User: The target is a tail assembly chaperone from unclassified Caudoviricetes, possibly one domain of it: MANKRTEVAENTMDSGIGEFMVGGKPRTLKFTAAARYRLFLNIPQDEIQNYIASESFKITALSLLLYGKEYVGKTVDEVLERFEDDELMDTEMEIIVGWVRQRTINFMLKEAEEVSKMLEQVMPRATELNNTLIGSQDSISKK
The starting antibody Fv, numbered sequentially along each chain, is: VH: QVQLQQSGPELEKPGASVKISCKASGYPLTFNQMNWVKQSHGKSLEWIGLINSYLDHISYNQKFRGKATLTVDKSSSTAYMDLLSLTSEDSAVYFCARFPTVLVKEDYWGSGTPVTVSS VL: DIELTQSPAIMSASPGEKVTMTCSASSSVRSIHWYQQKSGTSPKRWIYDTSNLDSGVPGRFSGSGSGNSYSLTISSVEAEDDATYYCQQSTSESSTFGSGTKVEIK

Predicted structure:
Amino acid sequence: MANKRTEVAENTMDSGIGEFMVGGKPRTLKFTAAARYRLFLNIPQDEIQNYIASESFKITALSLLLYGKEYVGKTVDEVLERFEDDELMDTEMEIIVGWVRQRTINFMLKEAEEVSKMLEQVMPRATELNNTLIGSQDSISKK
Amino acid sequence: QVQLQQSGPELEKPGASVKISCKASGYPLTFNQMNWVKQSHGKSLEWIGLINSYLDHISYNQKFRGKATLTVDKSSSTAYMDLLSLTSEDSAVYFCARFPTVLVKEDYWGSGTPVTVSS
Amino acid sequence: DIELTQSPAIMSASPGEKVTMTCSASSSVRSIHWYQQKSGTSPKRWIYDTSNLDSGVPGRFSGSGSGNSYSLTISSVEAEDDATYYCQQSTSESSTFGSGTKVEIK
Repeated sequence: MANKRTEVAENTMDSGIGEFMVGGKPRTLKFTAAARYRLFLNIPQDEIQNYIASESFKITALSLLLYGKEYVGKTVDEVLERFEDDELMDTEMEIIVGWVRQRTINFMLKEAEEVSKMLEQVMPRATELNNTLIGSQDSISKK
Repeated sequence: QVQLQQSGPELEKPGASVKISCKASGYPLTFNQMNWVKQSHGKSLEWIGLINSYLDHISYNQKFRGKATLTVDKSSSTAYMDLLSLTSEDSAVYFCARFPTVLVKEDYWGSGTPVTVSS
Repeated sequence: DIELTQSPAIMSASPGEKVTMTCSASSSVRSIHWYQQKSGTSPKRWIYDTSNLDSGVPGRFSGSGSGNSYSLTISSVEAEDDATYYCQQSTSESSTFGSGTKVEIK
């Protein structure tokens, strides 16, 4: 079961597309890079973990995935009214939001891994260059 | 950080027009509704209208239709308000403001642009 | 169009007093917001969605209400609370501000 999550990440057919029930009817939802950007718009870096777990994140994610760009400027009250009109069930919301959370976390972990790999490649080269400079100038044995 | 930088004070004669600017920095204006608010000396706040630069949508308070015109230059992230046919009743401080939405949860206001109309 | 009427227009209070101001809507609304404005400054959102304090707002402030009737209470006023308070109703299509309540701290 844990390997299933790892397999999905490695074997990525993760197109950002999922099928969900919305008001008891099947819907295909897309969690694009643009939606991810908007989901974190103006969220301070040090508040991201708290935000991902919050009710604010849930409402924003559902609004973007279900209603798209025409809801960019809507208030929370307007979105909640739309949820009621669409008869969106709590269980349906939690499934969609859970999927968004998992994709967001996976994306963040993948980016951190890529930066770490880049830093590892640069660090040996920076050390090598520093040793060359020391060797061609005065012998500075420390540093 | 997000800032709304408004143009400076205006002194005008009756019958003139004025154009007030509001430059947004710290995030793209294309994700922003820009509201405009009038405050006459010693009086309450009056909402003038809003422009949604992403949906190309404008909504005016009925009182200000024909008085105010709202526009946006997306390339410079600057919102504008034109006030037409100025009278002494238009003397006020004019604010641009970003009211919270689902996407942008924080409240932002410009420092205000004083407009004085005197004969 | 929704009209918001605030009462009282002006009030005086001494430090430590409890003050309450009201905001009445001409038709039922889902929630309202409160703004604080000090002389010579821009308004600042103070309470949102009826009862939630904005960041940095002292705990002596509270908001309540529903439907047509809303209130802002300061449990024990301080000198820094000297300001005008506005209620607001806002949608993606329009916004309305109340008439304002000026609080003068003696």

Advisor: Nothing here is measured; every structure and every effect on binding is a model's prediction.

User: LC Ser92 hydrogen-bonds to target Lys74 and Glu78. What does S92A do?

Advisor: The design ranks far lower than the start, with no reliable pose. Alanine lacks the hydroxyl, which probably anchors this loop.

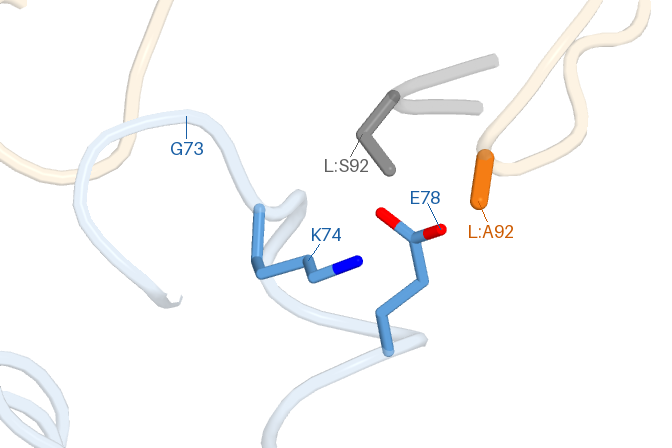
LC S92A overlaid on the earlier pose near target Gly73, Lys74 and Glu78, with the old side chain gray, the new orange and the target blue. In every panel, a dashed line is a polar contact in that particular model; the discussion ignores those that don't recur across predictions.

User: What about HC P28L with F31Y? Pro28 has no stable contact, and Phe31 rests against target Arg38.

Advisor: The ranking hardly moves, so the start remains the baseline. Leu28 grazes target Asn42 and Tyr31 makes no lasting contact, suggesting the Arg38 packing is dispensable here.

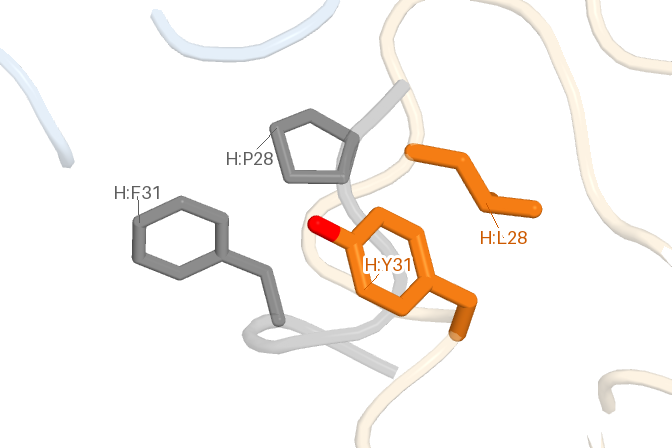
HC P28L and F31Y, with the old binder overlaid on the new pose.

User: HC Val102 sits among target Ile59, Thr60, Val76 and Val79, its backbone hydrogen-bonded to Thr60 and Lys74. How does V102L fare?

Advisor: It ranks far lower and yields no trustworthy pose. Leucine reaches farther than valine and probably overfills a snug hydrophobic pocket.

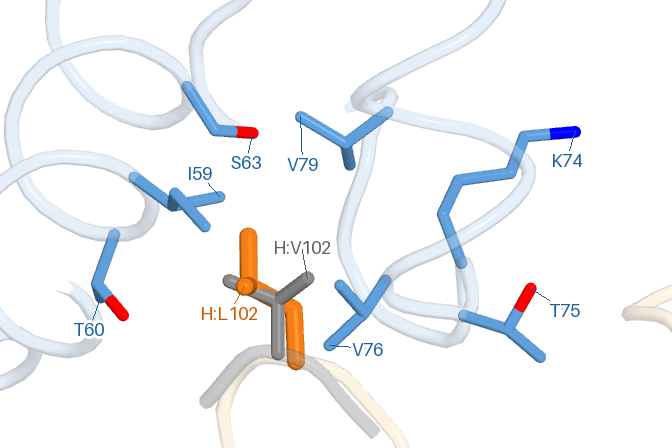
HC V102L amid target Ile59, Thr60, Val76 and Val79.

User: And HC N32D with LC R30K? Asn32 has no consistent contact; Arg30 lies against target Asp77 and forms a salt bridge with Glu84.

Advisor: This pair ranks higher and becomes the baseline. Asp32 brushes target Val72, while Lys30 keeps Asp77 but loses the bridge. HC Asn52 gains a hydrogen bond to the target's Val72 backbone, and HC Val102 and Leu103 now meet target Tyr71, though Leu103 leaves Val72. The loops may simply seat better.

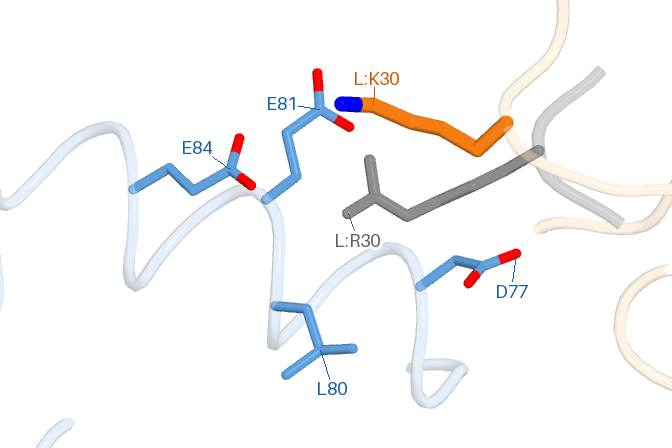
LC R30K near target Asp77, Glu81 and Glu84.

User: HC Gly26 skims target Asn42, and HC Gln33 lies on target Gly73. What happens with G26P and Q33E?

Advisor: Together they rank far lower. Pro26 loses its contact and Glu33 only grazes Gly73. Such small losses hardly explain the drop; proline may strain the loop, or the charge may sit poorly beside the target's backbone.

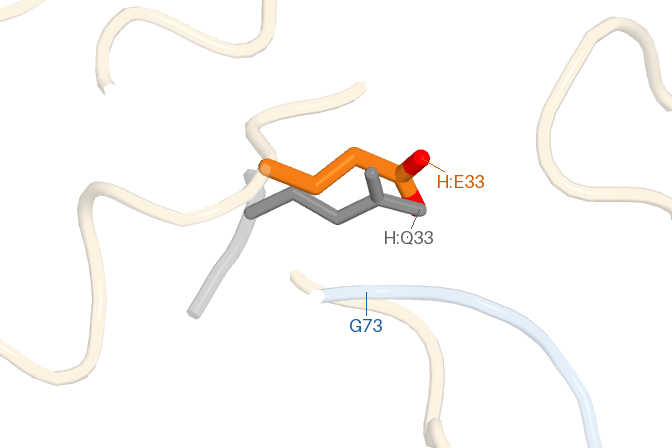
HC Q33E beside target Gly73.

User: What of HC F31K with L55S? Phe31 now contacts target Tyr37 and Leu41, and Leu55 contacts target Lys69.

Advisor: That design ranks lower. Lys31 lies against target Arg38, Ser55 loses contact, and HC Tyr54 loses its hydrogen bond to Arg38. Charge repulsion and lost hydrophobic packing could both contribute.

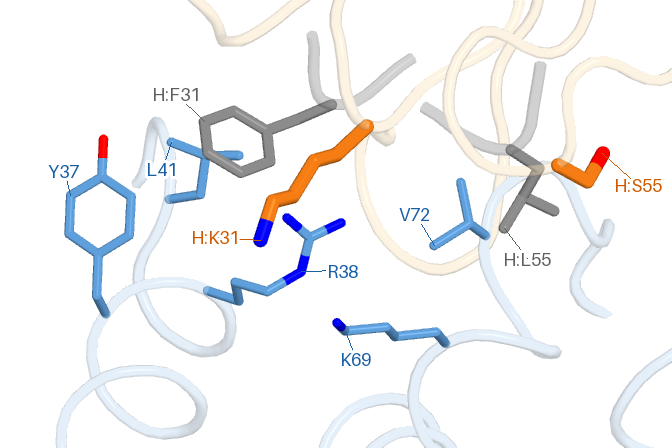
HC F31K and L55S near target Tyr37, Arg38, Leu41 and Lys69.

User: How about HC D32Y with V102I? Asp32 brushes target Val72, and Val102 nestles against target Thr60, Tyr71, Val76 and Val79.

Advisor: They rank lower than the baseline. Tyr32 hydrogen-bonds to target Asn42. Ile102 keeps the backbone bonds but stops packing against Thr60 and Tyr71, and HC Leu103 loses target Leu41 and Tyr71. Either larger side chain might displace the loop.

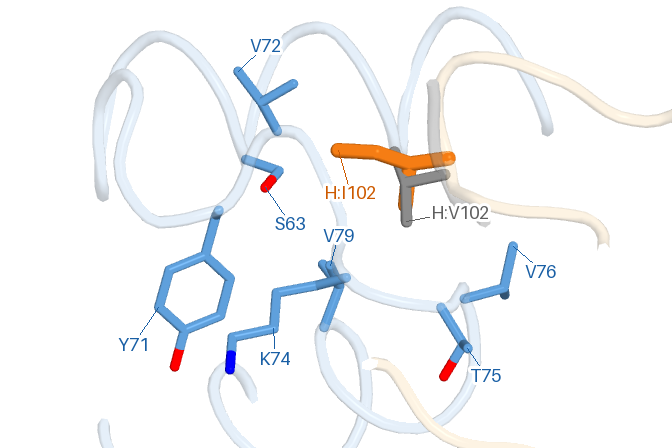
HC V102I near target Tyr71, Val76 and Val79.

User: HC Tyr54 hydrogen-bonds to target Arg38 and leans on Lys69 and Val72. What does Y54E do?

Advisor: It ranks higher and is carried forward. Glu54 keeps both packing contacts and forms a salt bridge with Lys69. A negative charge likely suits this basic patch, although HC Val102 loses target Tyr71 and HC Lys105 stops packing against target Ser56.

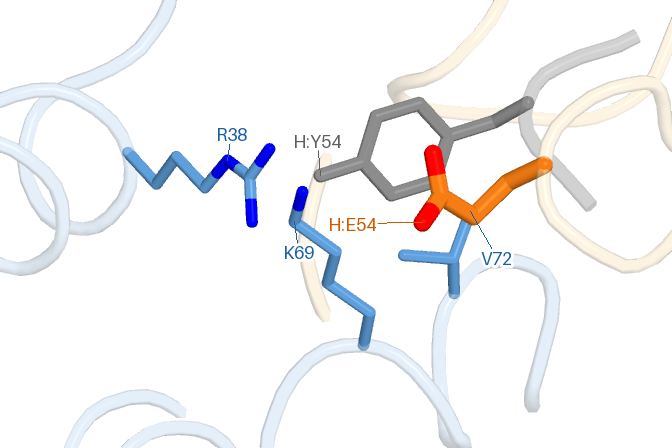
HC Y54E among target Arg38, Lys69 and Val72.

User: And HC T30I, where threonine just reaches target Val72?

Advisor: It ranks level with the baseline and is not kept. Ile30 finds no stable partner, so the position seems peripheral. HC Glu54 picks up a salt bridge with target Arg38.

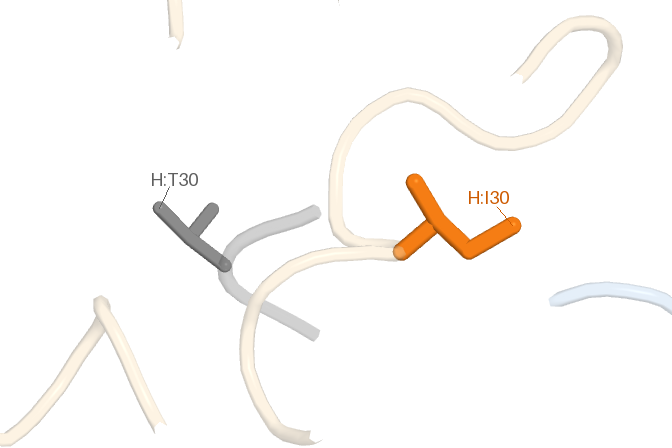
HC T30I, with the old binder overlaid on the new pose.

User: HC Leu103 contacts target Leu64 and Val72, while HC Tyr108 grazes target Asn42. What follows from L103I with Y108R?

Advisor: The rank holds, and the baseline stays. Ile103 keeps both contacts and adds target Arg38, Arg108 has no regular partner, and HC Glu54 switches its bridge from target Lys69 to Arg38. Position 103 apparently accepts either hydrophobic shape.

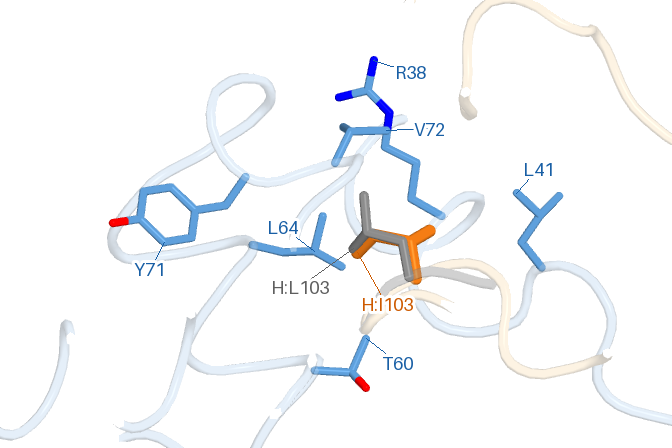
HC L103I near target Arg38, Leu64 and Val72.

User: LC Lys30 rests on target Asp77. What if K30R puts arginine back?

Advisor: It ranks about the same, so lysine stays. Arg30 regains the bridge to target Glu84, while HC Glu54 loses its bridge to target Lys69. Either basic residue seems adequate, hinting that HC N32D drove the earlier paired gain.

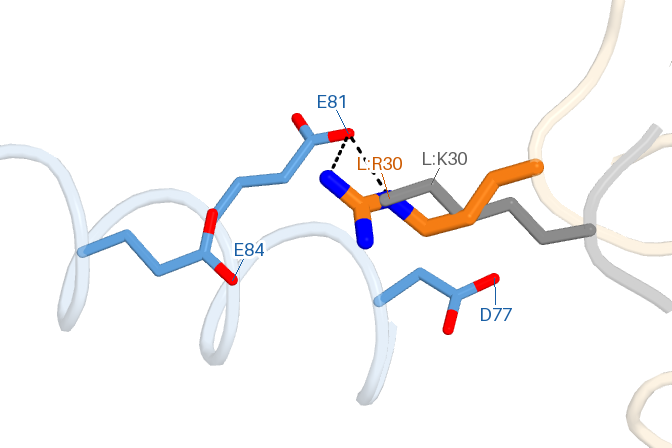
LC K30R near target Asp77, Glu81 and Glu84.

User: What about HC S53A with LC S90Y? Ser53 has no persistent contact, and Ser90 skims target Thr75.

Advisor: The pair ranks higher, making a new baseline. Tyr90 packs against Thr75, Ala53 stays out of contact, and HC Val102 recovers target Tyr71, though HC Glu54 loses its bridge to target Lys69. The ring may fill a gap, but neither mutation is tested alone.

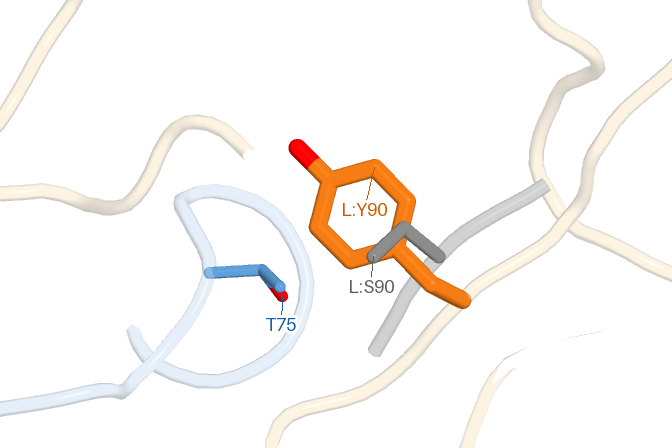
LC S90Y beside target Thr75.

User: HC Leu55 lies against target Lys69 and Glu70. How does L55V do?

Advisor: Its rank is essentially unchanged, and leucine stays. The shorter valine only brushes both residues, so close packing here probably matters little.

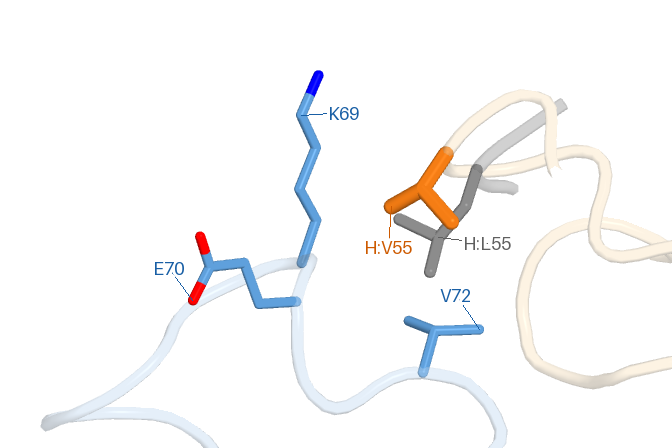
HC L55V near target Lys69, Glu70 and Val72.

User: And HC E54D with LC Y90Q? Glu54 now bridges to target Arg38 and contacts Lys69 and Val72; Tyr90 rests on target Thr75.

Advisor: This design ranks lower. Asp54 merely grazes Val72, apparently too short for the bridge. Gln90 still contacts Thr75, but LC Asp49 comes near the like-charged target Asp77, and HC Leu103 loses target Tyr71. Either mutation could be responsible.

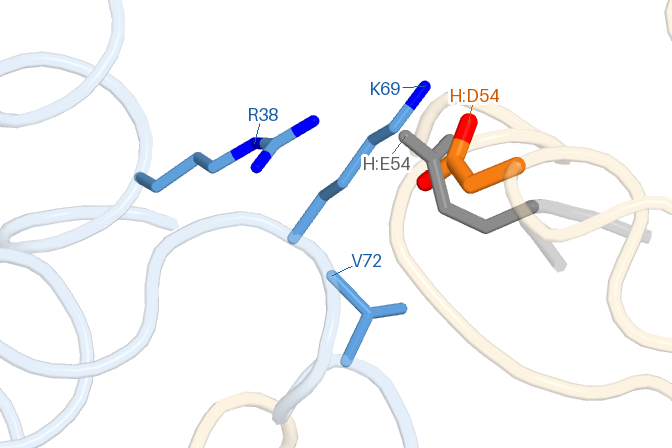
HC E54D near target Arg38, Lys69 and Val72.

User: HC Thr101 sits on target Gly73, while LC Ser92 contacts target Lys74 and hydrogen-bonds to Glu78. What do T101Y and S92Y do?

Advisor: They rank far lower, and no dependable pose emerges. Either ring could crowd the target's loop, and both replacements of Ser92 remove its short hydrogen-bonding side chain.

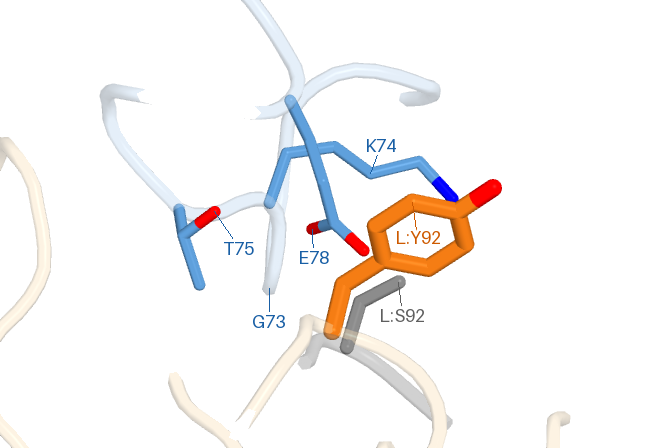
LC S92Y overlaid on the earlier pose near target Lys74, Thr75 and Glu78.

User: What about HC F31D with Q33Y? Phe31 contacts target Tyr37, Arg38 and Leu41, and Gln33 contacts target Gly73.

Advisor: The combination ranks lower. Tyr33 still meets Gly73, Asp31 bridges to Arg38, and HC Glu54 bridges to target Lys69. However, the Tyr37 and Leu41 packing disappears, HC Asn52 and Glu54 lose target Val72, and HC Val102 loses target Tyr71. The new salt bridges seemingly cannot compensate.

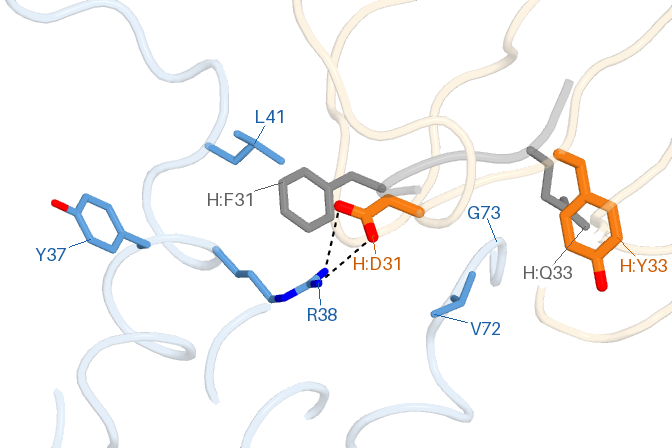
HC F31D and Q33Y near target Tyr37, Arg38, Leu41 and Gly73.

User: Which design is best overall?

Advisor: The one carrying HC N32D, S53A and Y54E with LC R30K and S90Y. It ranks far higher than the start, with a confidently predicted interface: VH: QVQLQQSGPELEKPGASVKISCKASGYPLTFDQMNWVKQSHGKSLEWIGLINAELDHISYNQKFRGKATLTVDKSSSTAYMDLLSLTSEDSAVYFCARFPTVLVKEDYWGSGTPVTVSS VL: DIELTQSPAIMSASPGEKVTMTCSASSSVKSIHWYQQKSGTSPKRWIYDTSNLDSGVPGRFSGSGSGNSYSLTISSVEAEDDATYYCQQYTSESSTFGSGTKVEIK

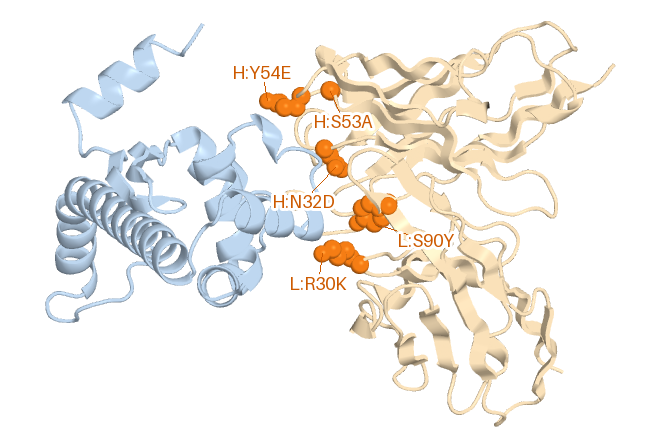
The final complex, with the target pale blue, the binder pale orange and the mutated side chains as orange spheres.

User: What does this target want from a binder?

Advisor: The predictions favor valine at HC 102, in the pocket of target Ile59, Thr60, Tyr71, Val76 and Val79, and serine at LC 92, bonding to target Glu78. They favor glutamate at HC 54, within reach of target Arg38 and Lys69. Leucine or isoleucine serves at HC 103, an aromatic at HC 31, and either lysine or arginine at LC 30, facing target Asp77. HC Asp32, HC Ala53 and LC Tyr90 are worth keeping, though their gains come from paired mutations.

The predictions argue against enlarging HC Val102 or replacing LC Ser92. On the weaker evidence of pairs, they also disfavor charge at HC 31, shortening HC Glu54, proline at HC 26, and changes to HC Gln33 or Thr101 beside target Gly73.